Side-chain swaps in a minibinder against a GntR-type helix-turn-helix protein

The target was an HTH gntR-type domain-containing protein from the Terrabacteria group: MSGTVHPDNKPLFIQIKEKIEDQIVNDLLLEGEQVPSTTQLSQFYKINHITVLKGINLLVDAGLIYKKRGVGMFVAEGAKEMLLRTRKSAFAEHYVVPMVQEADKLGLSTDELFQIITQLKGSDPHES

The starting design was a 93-residue minibinder: SPEPEEPLEALFSIFSRFDDDLSEQFEYIKRLFRSREPEDMQEGLDRLVELYRRFIRKTGGGDLEKIDRAEDSLLELLDFVEEVAAERERRRQ

Modelled complex:
């Protein structure tokens, strides 16, 4: 049930990984804090244990969480900084490269791009 | 390269403490992994997950050391299944 109600194209184990990462980035799970167990996550999200385990293992392999044998899993020191650095690097690849490629196709100059960026990034949130 | 026998024996050791006769079931599961067929290995994983759920239910989730060992063994088996799948894909190319 839980694994089949999501129409998006991401594998469920990636979705679990990203939910935990978002909690770290948003300070809902602090460095050194205990991460919910695989059983707790499986029950909460109603997802098969092996799927949860696979997602958790990606976080362990990335060094974002670590296991204390016989105790549980914990957010690693520096995990939030690591995630932010990775997201900033991926930002260039996923958003800036395609933007530049499209701008080249449209004949937009570098100055025109910078004006658009400056206007948007400096904009007041009330502009929506 | 990963081999399925060690993690399977570890799981058998952990699960059999609850005195259901699991020997026949584990021999069947071993044959599923030895076949190296994707459908058989997936069935093997599904059966191991059900045994793991029974283990958690019967222990109340309180034996964290055995839970850690069982989860490590399940991950080793998952790695084995994925390696076999990758090998088959390389041979098809």
């Amino acid at each position: 049930m839980s694994g089949t109600v999501h129409p998006d194209n991401k594998p469920l184990f990636i979705q679990i990984k990203e939910k935990i990462e978002d909690q770290i980035v948003n300070d809902l799970l602090l460095e050194g804090e205990q991460v919910p167990s695989t059983t707790q996550l499986s029950q909460f999200y109603k997802i098969n244990h092996i799927t949860v385990l696979k997602g958790i293992n990606l976080l362990v392999d990335a060094g974002l969480i670590y296991k204390k044998r016989g105790v549980g899993m914990f957010v690693a020191e520096g995990a939030k900084e690591m995630l932010l650095r990775t997201r900033k690097s991926a930002f260039a690849e996923h958003y800036v490269v395609p933007m530049v490629q499209e701008a080249d196709k449209l004949g937009l100059s570098t100055d025109e791009l910078f004006q658009i960026i400056t206007q948007l990034k400096g904009s007041d949130p009330h502009e929506s | 390269s990963p081999e399925p026998e060690e993690p399977l024996e570890a799981l058998f050791s952990i699960f059999s403490r609850f005195d259901d006769d699991l020997s026949e079931q584990f021999e069947y599961i071993k044959r599923l992994f030895r076949s190296r067929e994707p459908e058989d290995m997936q069935e093997g994983l599904d059966r191991l997950v059900e045994l793991y759920r029974r283990f958690i239910r019967k222990t109340g989730g309180g034996d964290l050391e055995k839970i850690d060992r069982a989860e490590d063994s399940l991950l080793e088996l998952l790695d084995f299944v994925e390696e076999v799948a990758a090998e088959r894909e390389r041979r098809r190319q």

All the structures and binding effects described here were predicted by computation, and none was measured.

In the starting model, binder helices 3 and 4 lay across the site. Binder V49, Y52, L74 and L75 covered a helical patch formed by target H49, I50, L53 and N57, while binder L64, E65 and D68 met the target around G70 and V71. Binder E71 hydrogen-bonded to target T38, and salt bridges joined binder D72 to target K67 and R69, and binder E82 to target K54.

Each candidate carried one swap in the binder and was compared with the reference, meaning the best design up to that point.

1. V49H replaced a helix 3 valine that rested against target I50. Predicted affinity increased relative to the starting design, and this candidate became the reference. The histidine touched target N48, H49 and I50 and hydrogen-bonded to the backbone of target H49. Elsewhere, binder L45 reached target I50, and binder D72 lost its salt bridge to target K67. The backbone bond, which a valine side chain cannot make, probably contributed to the gain.

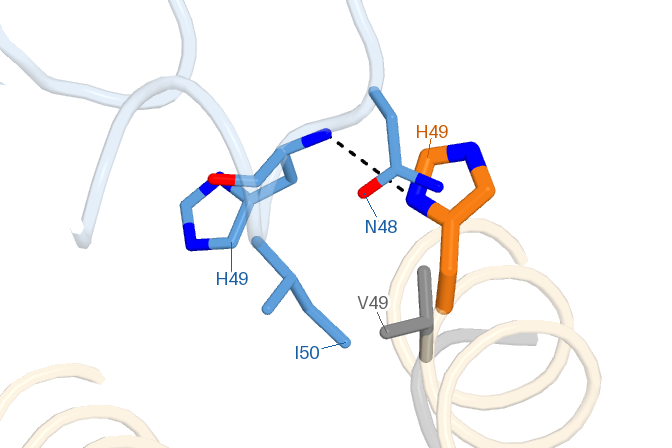
V49H beside target N48, H49 and I50, with the old side chain gray, the new one orange and target residues blue. The close-ups each come from a single predicted structure, whose polar contacts are dashed; only those that persist from model to model count as bonds in the text.

2. L75V shortened a helix 4 leucine that lay against target L53 and N57. There was reason to expect much weaker binding. Valine kept both neighbours and binder D72 regained target K67, but binder H49 lost touch with target I50. A shorter, beta-branched side chain may have filled the space less well, and valine also suits helices less than leucine does.

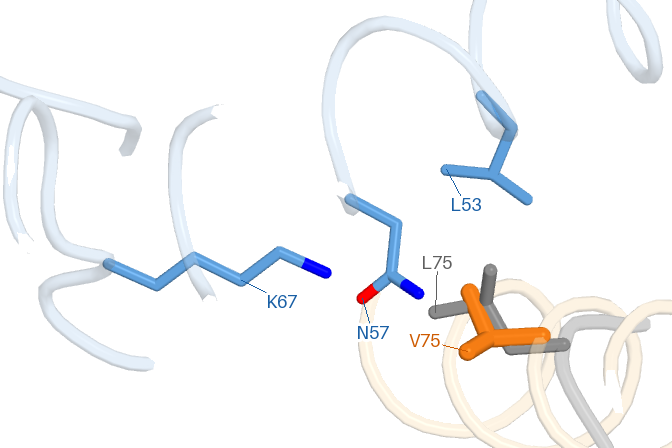
L75V with target L53, N57 and K67.

3. I56N put an amide in place of a helix 3 isoleucine that only grazed target T39. The predicted outcome was a loss of binding. The asparagine did hydrogen-bond to target T39, but a bond that competes with water may not have repaid the loss of a hydrophobic side chain from the helix.

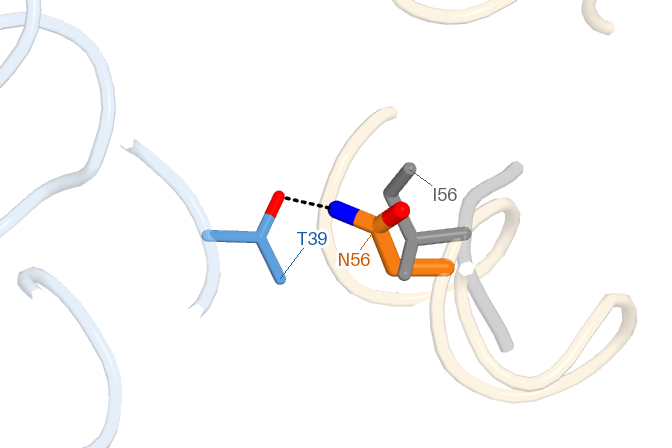
I56N beside target T39.

4. D72W exchanged the helix 4 aspartate paired with target R69 for tryptophan. Computed affinity fell far below that of the reference. The complex could not be modelled reliably, leaving the new contacts unknown. Removing a negative charge and adding a large ring beside a basic patch could both have hurt.

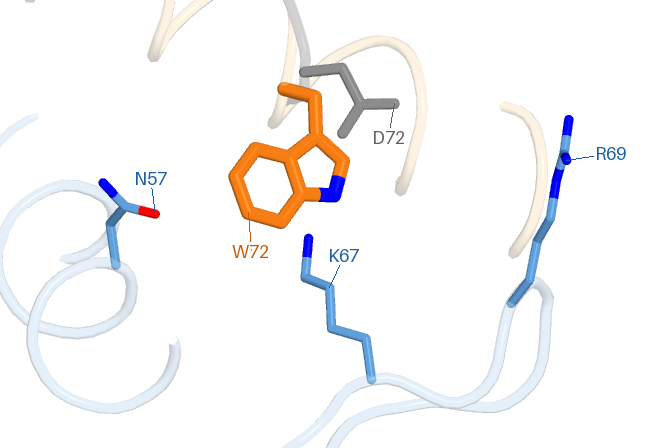
D72W with target N57, K67 and R69.

5. L78Y introduced tyrosine on helix 4, where leucine touched target I50 and K54. Binding was expected to be much weaker. No dependable binding arrangement emerged, perhaps because the long, rigid ring could not fit where leucine had.

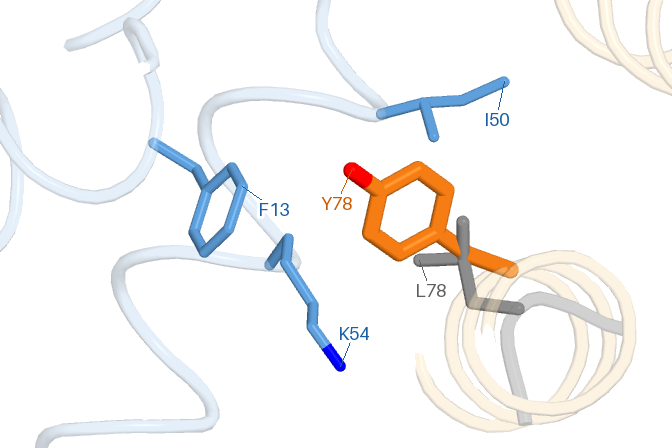
L78Y with target F13, I50 and K54.

6. E71Q neutralized the helix 4 glutamate that hydrogen-bonded to target T38 and leaned on target L53. The computed result was a loss of binding. Glutamine preserved both interactions, so the contacts did not explain the drop. The charge itself may have mattered, with target K67 nearby.

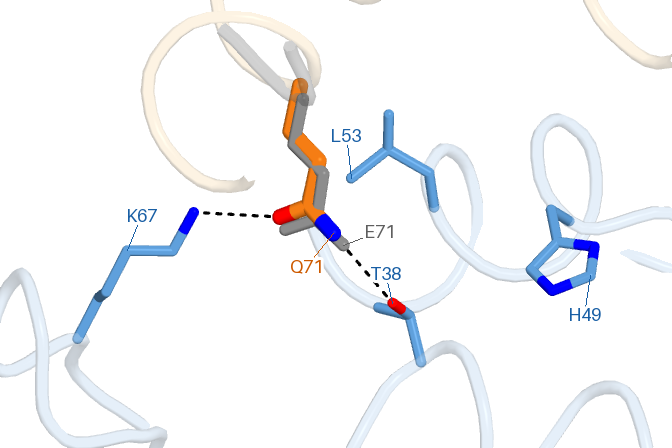
E71Q among target T38, H49, L53 and K67.

7. E71Y placed an aromatic ring at the same position, removing the glutamate that met target T38 and L53. Predicted affinity decreased sharply relative to the reference. The binder could not be placed with confidence, and I suspect that extra bulk compounded the loss of charge.

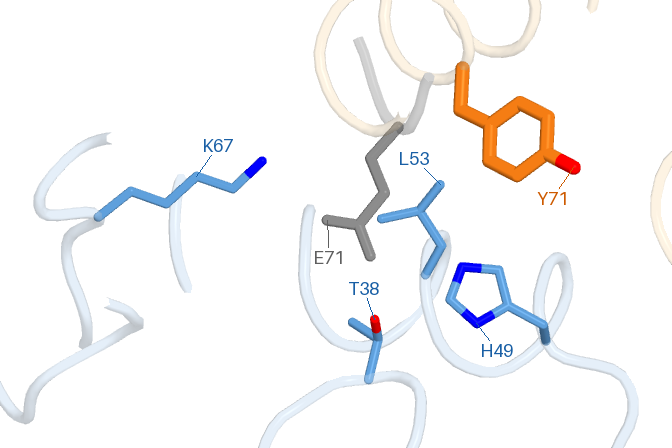
E71Y laid onto the earlier design's pose, with target T38, H49, L53 and K67.

8. D46F replaced a helix 3 aspartate that just brushed target N48. The calculations pointed to weaker binding. Phenylalanine found no lasting partner on the target, so the contacts said little about why. The swap may simply have traded a useful negative charge for an exposed hydrophobic ring.

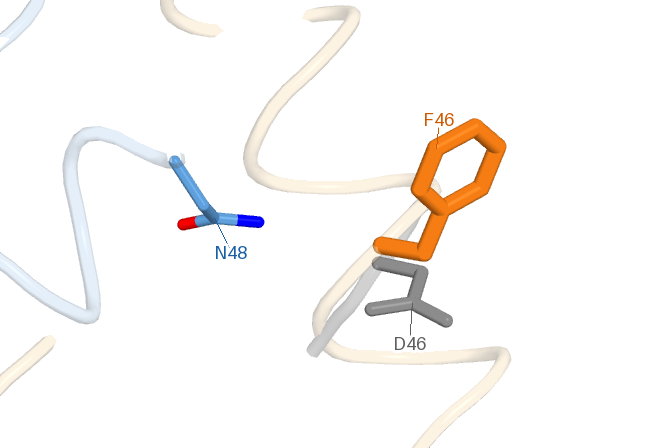
D46F near target N48.

9. E82L substituted leucine for the helix 4 glutamate that formed a salt bridge with target K54. The outcome was a large predicted loss of binding. Leucine still lay against that lysine but could not pair with its charge, which suggested that nonpolar contact was a poor substitute here.

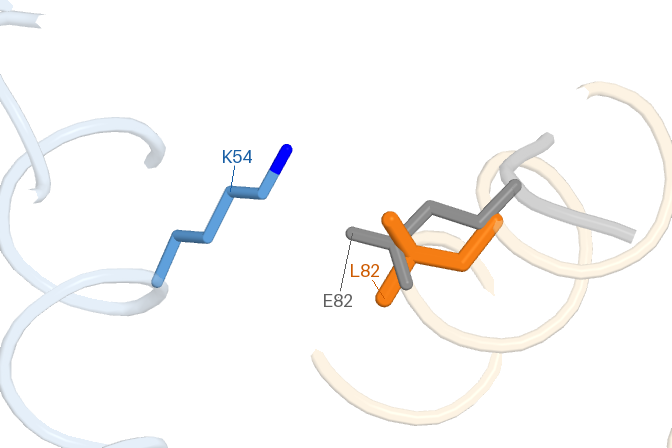
E82L beside target K54.

10. H49L removed the binder histidine that touched target N48, H49 and I50 and bonded to the backbone there. Modelled affinity dropped far below that of the reference, and no trustworthy pose was found. Losing the hydrogen bond was probably only part of the cause: the original valine had docked without it, so leucine's shape may also have fitted badly.

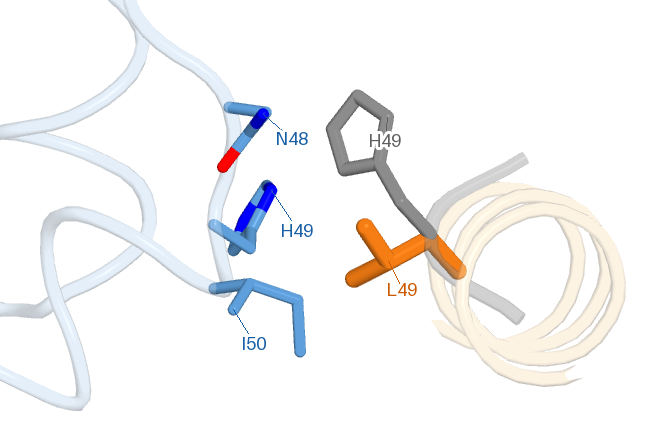
Binder H49L with target N48, H49 and I50.

11. D68W put tryptophan on helix 4, where aspartate lay against target R69 and hydrogen-bonded to the backbone of target G70. There was reason to expect far weaker binding. The position of the binder became uncertain. A small carboxylate can approach a loop closely and accept a backbone hydrogen bond, a role that a bulky indole presumably could not fill.

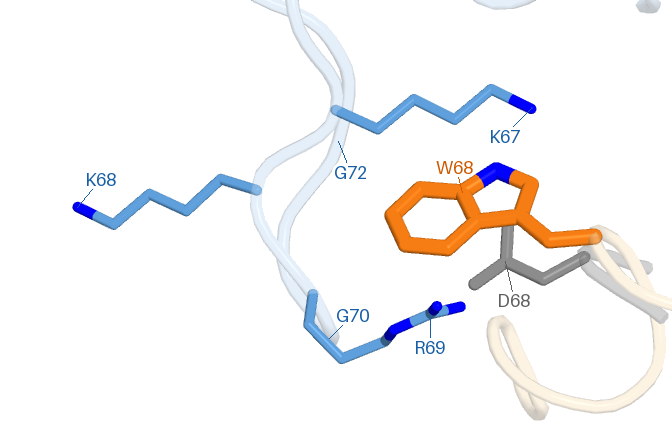
D68W with target K67, K68, R69, G70 and G72.

12. E71L made a nonpolar residue of the glutamate that contacted target T38 and L53. The predicted result was a severe loss of binding, with no reliable model of the complex. Across the swaps at this position, giving up the charge alone was less costly than giving up the whole polar end of glutamate, which suggested that both charge and a well-placed hydrogen bond counted.

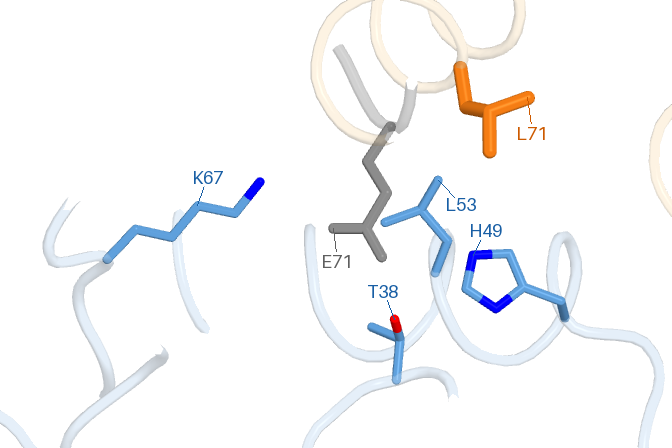
E71L laid onto the earlier design's pose, with target T38, H49, L53 and K67.

13. L78N set a small polar residue where leucine met target I50 and K54. Computed affinity decreased steeply against the reference. Asparagine kept only target I50, and binder L75 picked up target K54. Binder H49 and L74 both came away from target I50, and the binder histidine lost its backbone hydrogen bond. Taken with the tyrosine result, this implied that leucine's size and hydrophobicity helped to seat its neighbours.

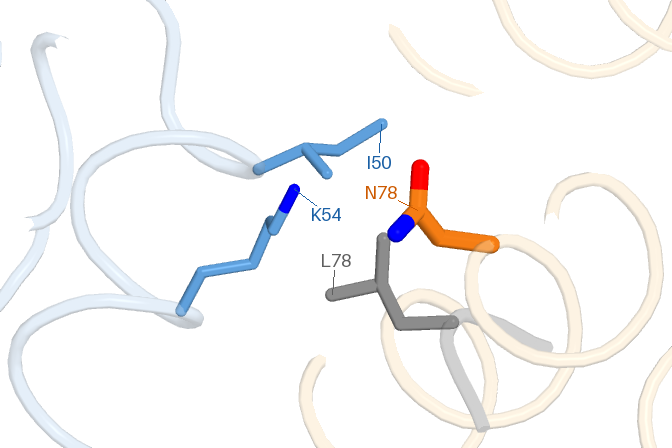
L78N with target I50 and K54.

14. L45I moved the branch point of a helix 3 side chain that touched target I50. Weaker binding was predicted. Isoleucine touched the same residue, so the contacts offered no explanation, although branching next to the backbone may have been less comfortable in this helix.

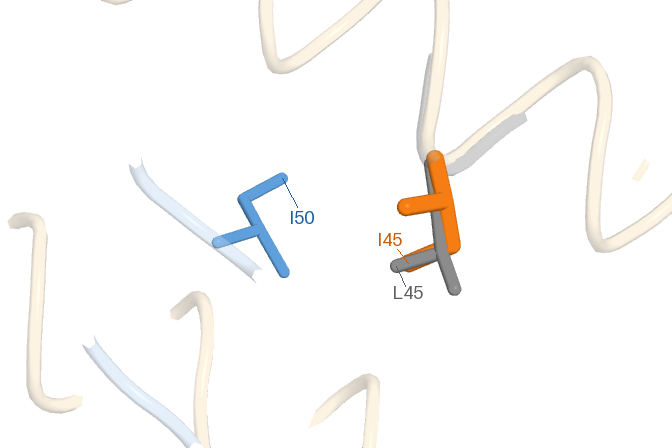
L45I beside target I50.

15. R53E reversed the charge of a helix 3 arginine that had no persistent contact with the target. The outcome was a predicted gain in binding, and this candidate, carrying V49H and R53E, became the reference. The glutamate only skimmed target S42 and H49, while binder H49 stopped packing against target H49. Direct contacts hardly accounted for the gain, but longer-range attraction to a site bearing lysines and arginine might have.

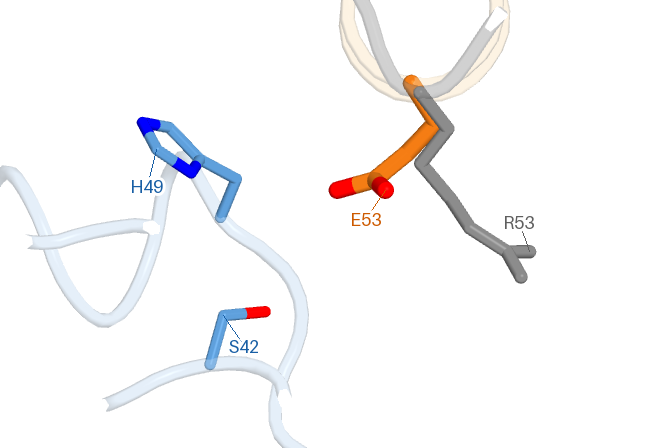
R53E near target S42 and H49.

16. L45E introduced glutamate for a leucine that, in the new reference, only grazed target I50. Predicted affinity roughly matched that of the reference, and the swap was not kept. The glutamate lay against target I50 and made a backbone hydrogen bond with target N48. Binder D46 and Y52 gained hydrogen bonds to target N48 and T39, respectively, and binder L48 reached target I50. The cost of taking polar groups out of water may have cancelled these additions.

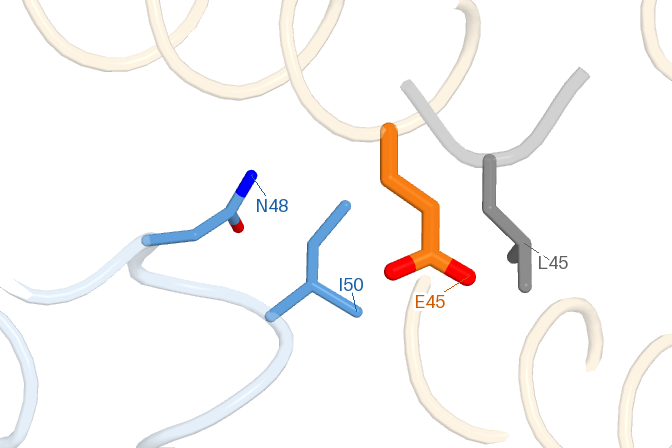
L45E with target N48 and I50.

17. H49N exchanged the binder histidine, by then simply resting against target N48 and I50, for asparagine. There was reason to expect stronger binding, and this candidate became the reference. Asparagine kept both contacts and hydrogen-bonded to the backbone of target H49 and I50. Its compact amide probably matched that stretch of main chain better than histidine did, while valine and leucine had no polar group to offer.

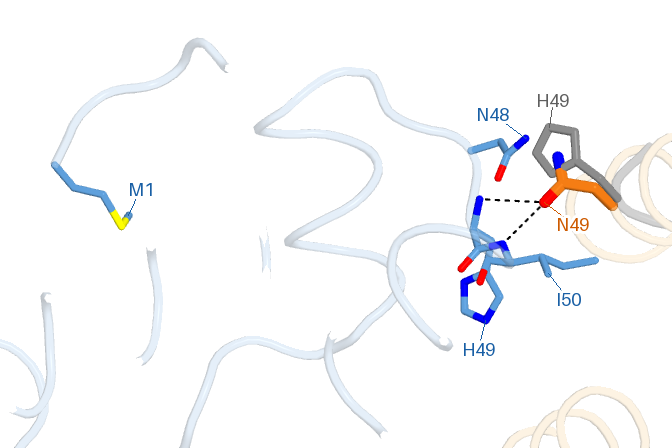
Binder H49N with target M1, N48, H49 and I50.

18. L75W enlarged the helix 4 leucine that sat against target L53 and N57. The computed outcome was a large loss of binding. Tryptophan retained target N57 but lost target L53. Since valine had also fared badly, the position seemed to need leucine's shape as well as its hydrophobicity.

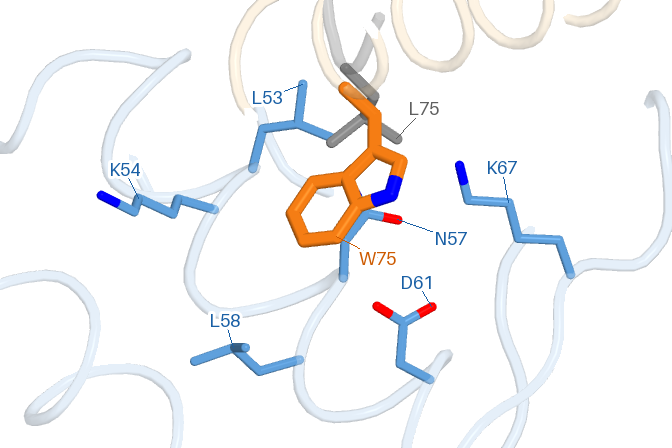
L75W with target L53, K54, N57, L58, D61 and K67.

The best design was candidate 17, which differed from the start by V49N and R53E: SPEPEEPLEALFSIFSRFDDDLSEQFEYIKRLFRSREPEDMQEGLDRLNELYERFIRKTGGGDLEKIDRAEDSLLELLDFVEEVAAERERRRQ

It was predicted to bind far better than the starting design, and its interface was modelled with confidence.

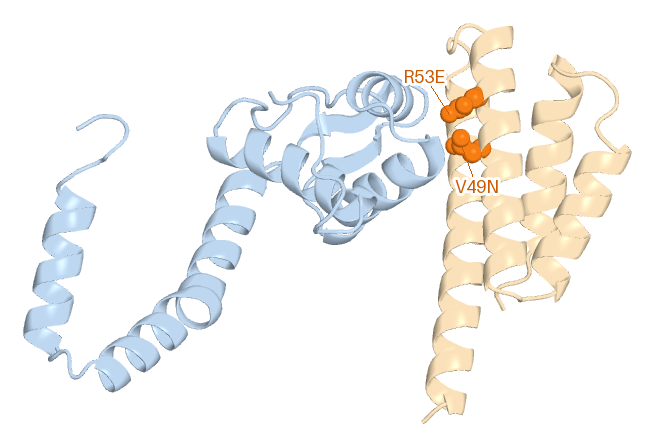
The whole final complex, with the target pale blue, the binder pale orange and the V49N and R53E side chains as orange spheres.

For this target, the predictions favored a closely fitted hydrophobic centre, with binder L45, L74, L75 and L78 covering target I50, L53, K54 and N57. Leucine was strongly preferred at binder positions 75 and 78 over both the smaller and the aromatic replacements tried, whereas position 45 accepted glutamate but did worse with isoleucine. Binder Y52 against target H49 and binder L64 against target G70 and V71 extended the packing, although these, like binder L74, were never varied.

Around that centre, the predictions favored short polar side chains that reached the target's backbone: binder N49 at target H49 and I50, and binder D68 at target G70. They also favored acids. In the final model, binder E71 engaged target T38 and K67, and binder D72 paired with target R69. Glutamate was preferred at binder positions 53 and 82 too, though neither was among the final model's steady contacts. The things to avoid, on this computed evidence, were removing those acids, putting leucine at binder position 49, forcing large rings into the contact face of helix 4, and assuming that an added hydrogen bond must improve a design.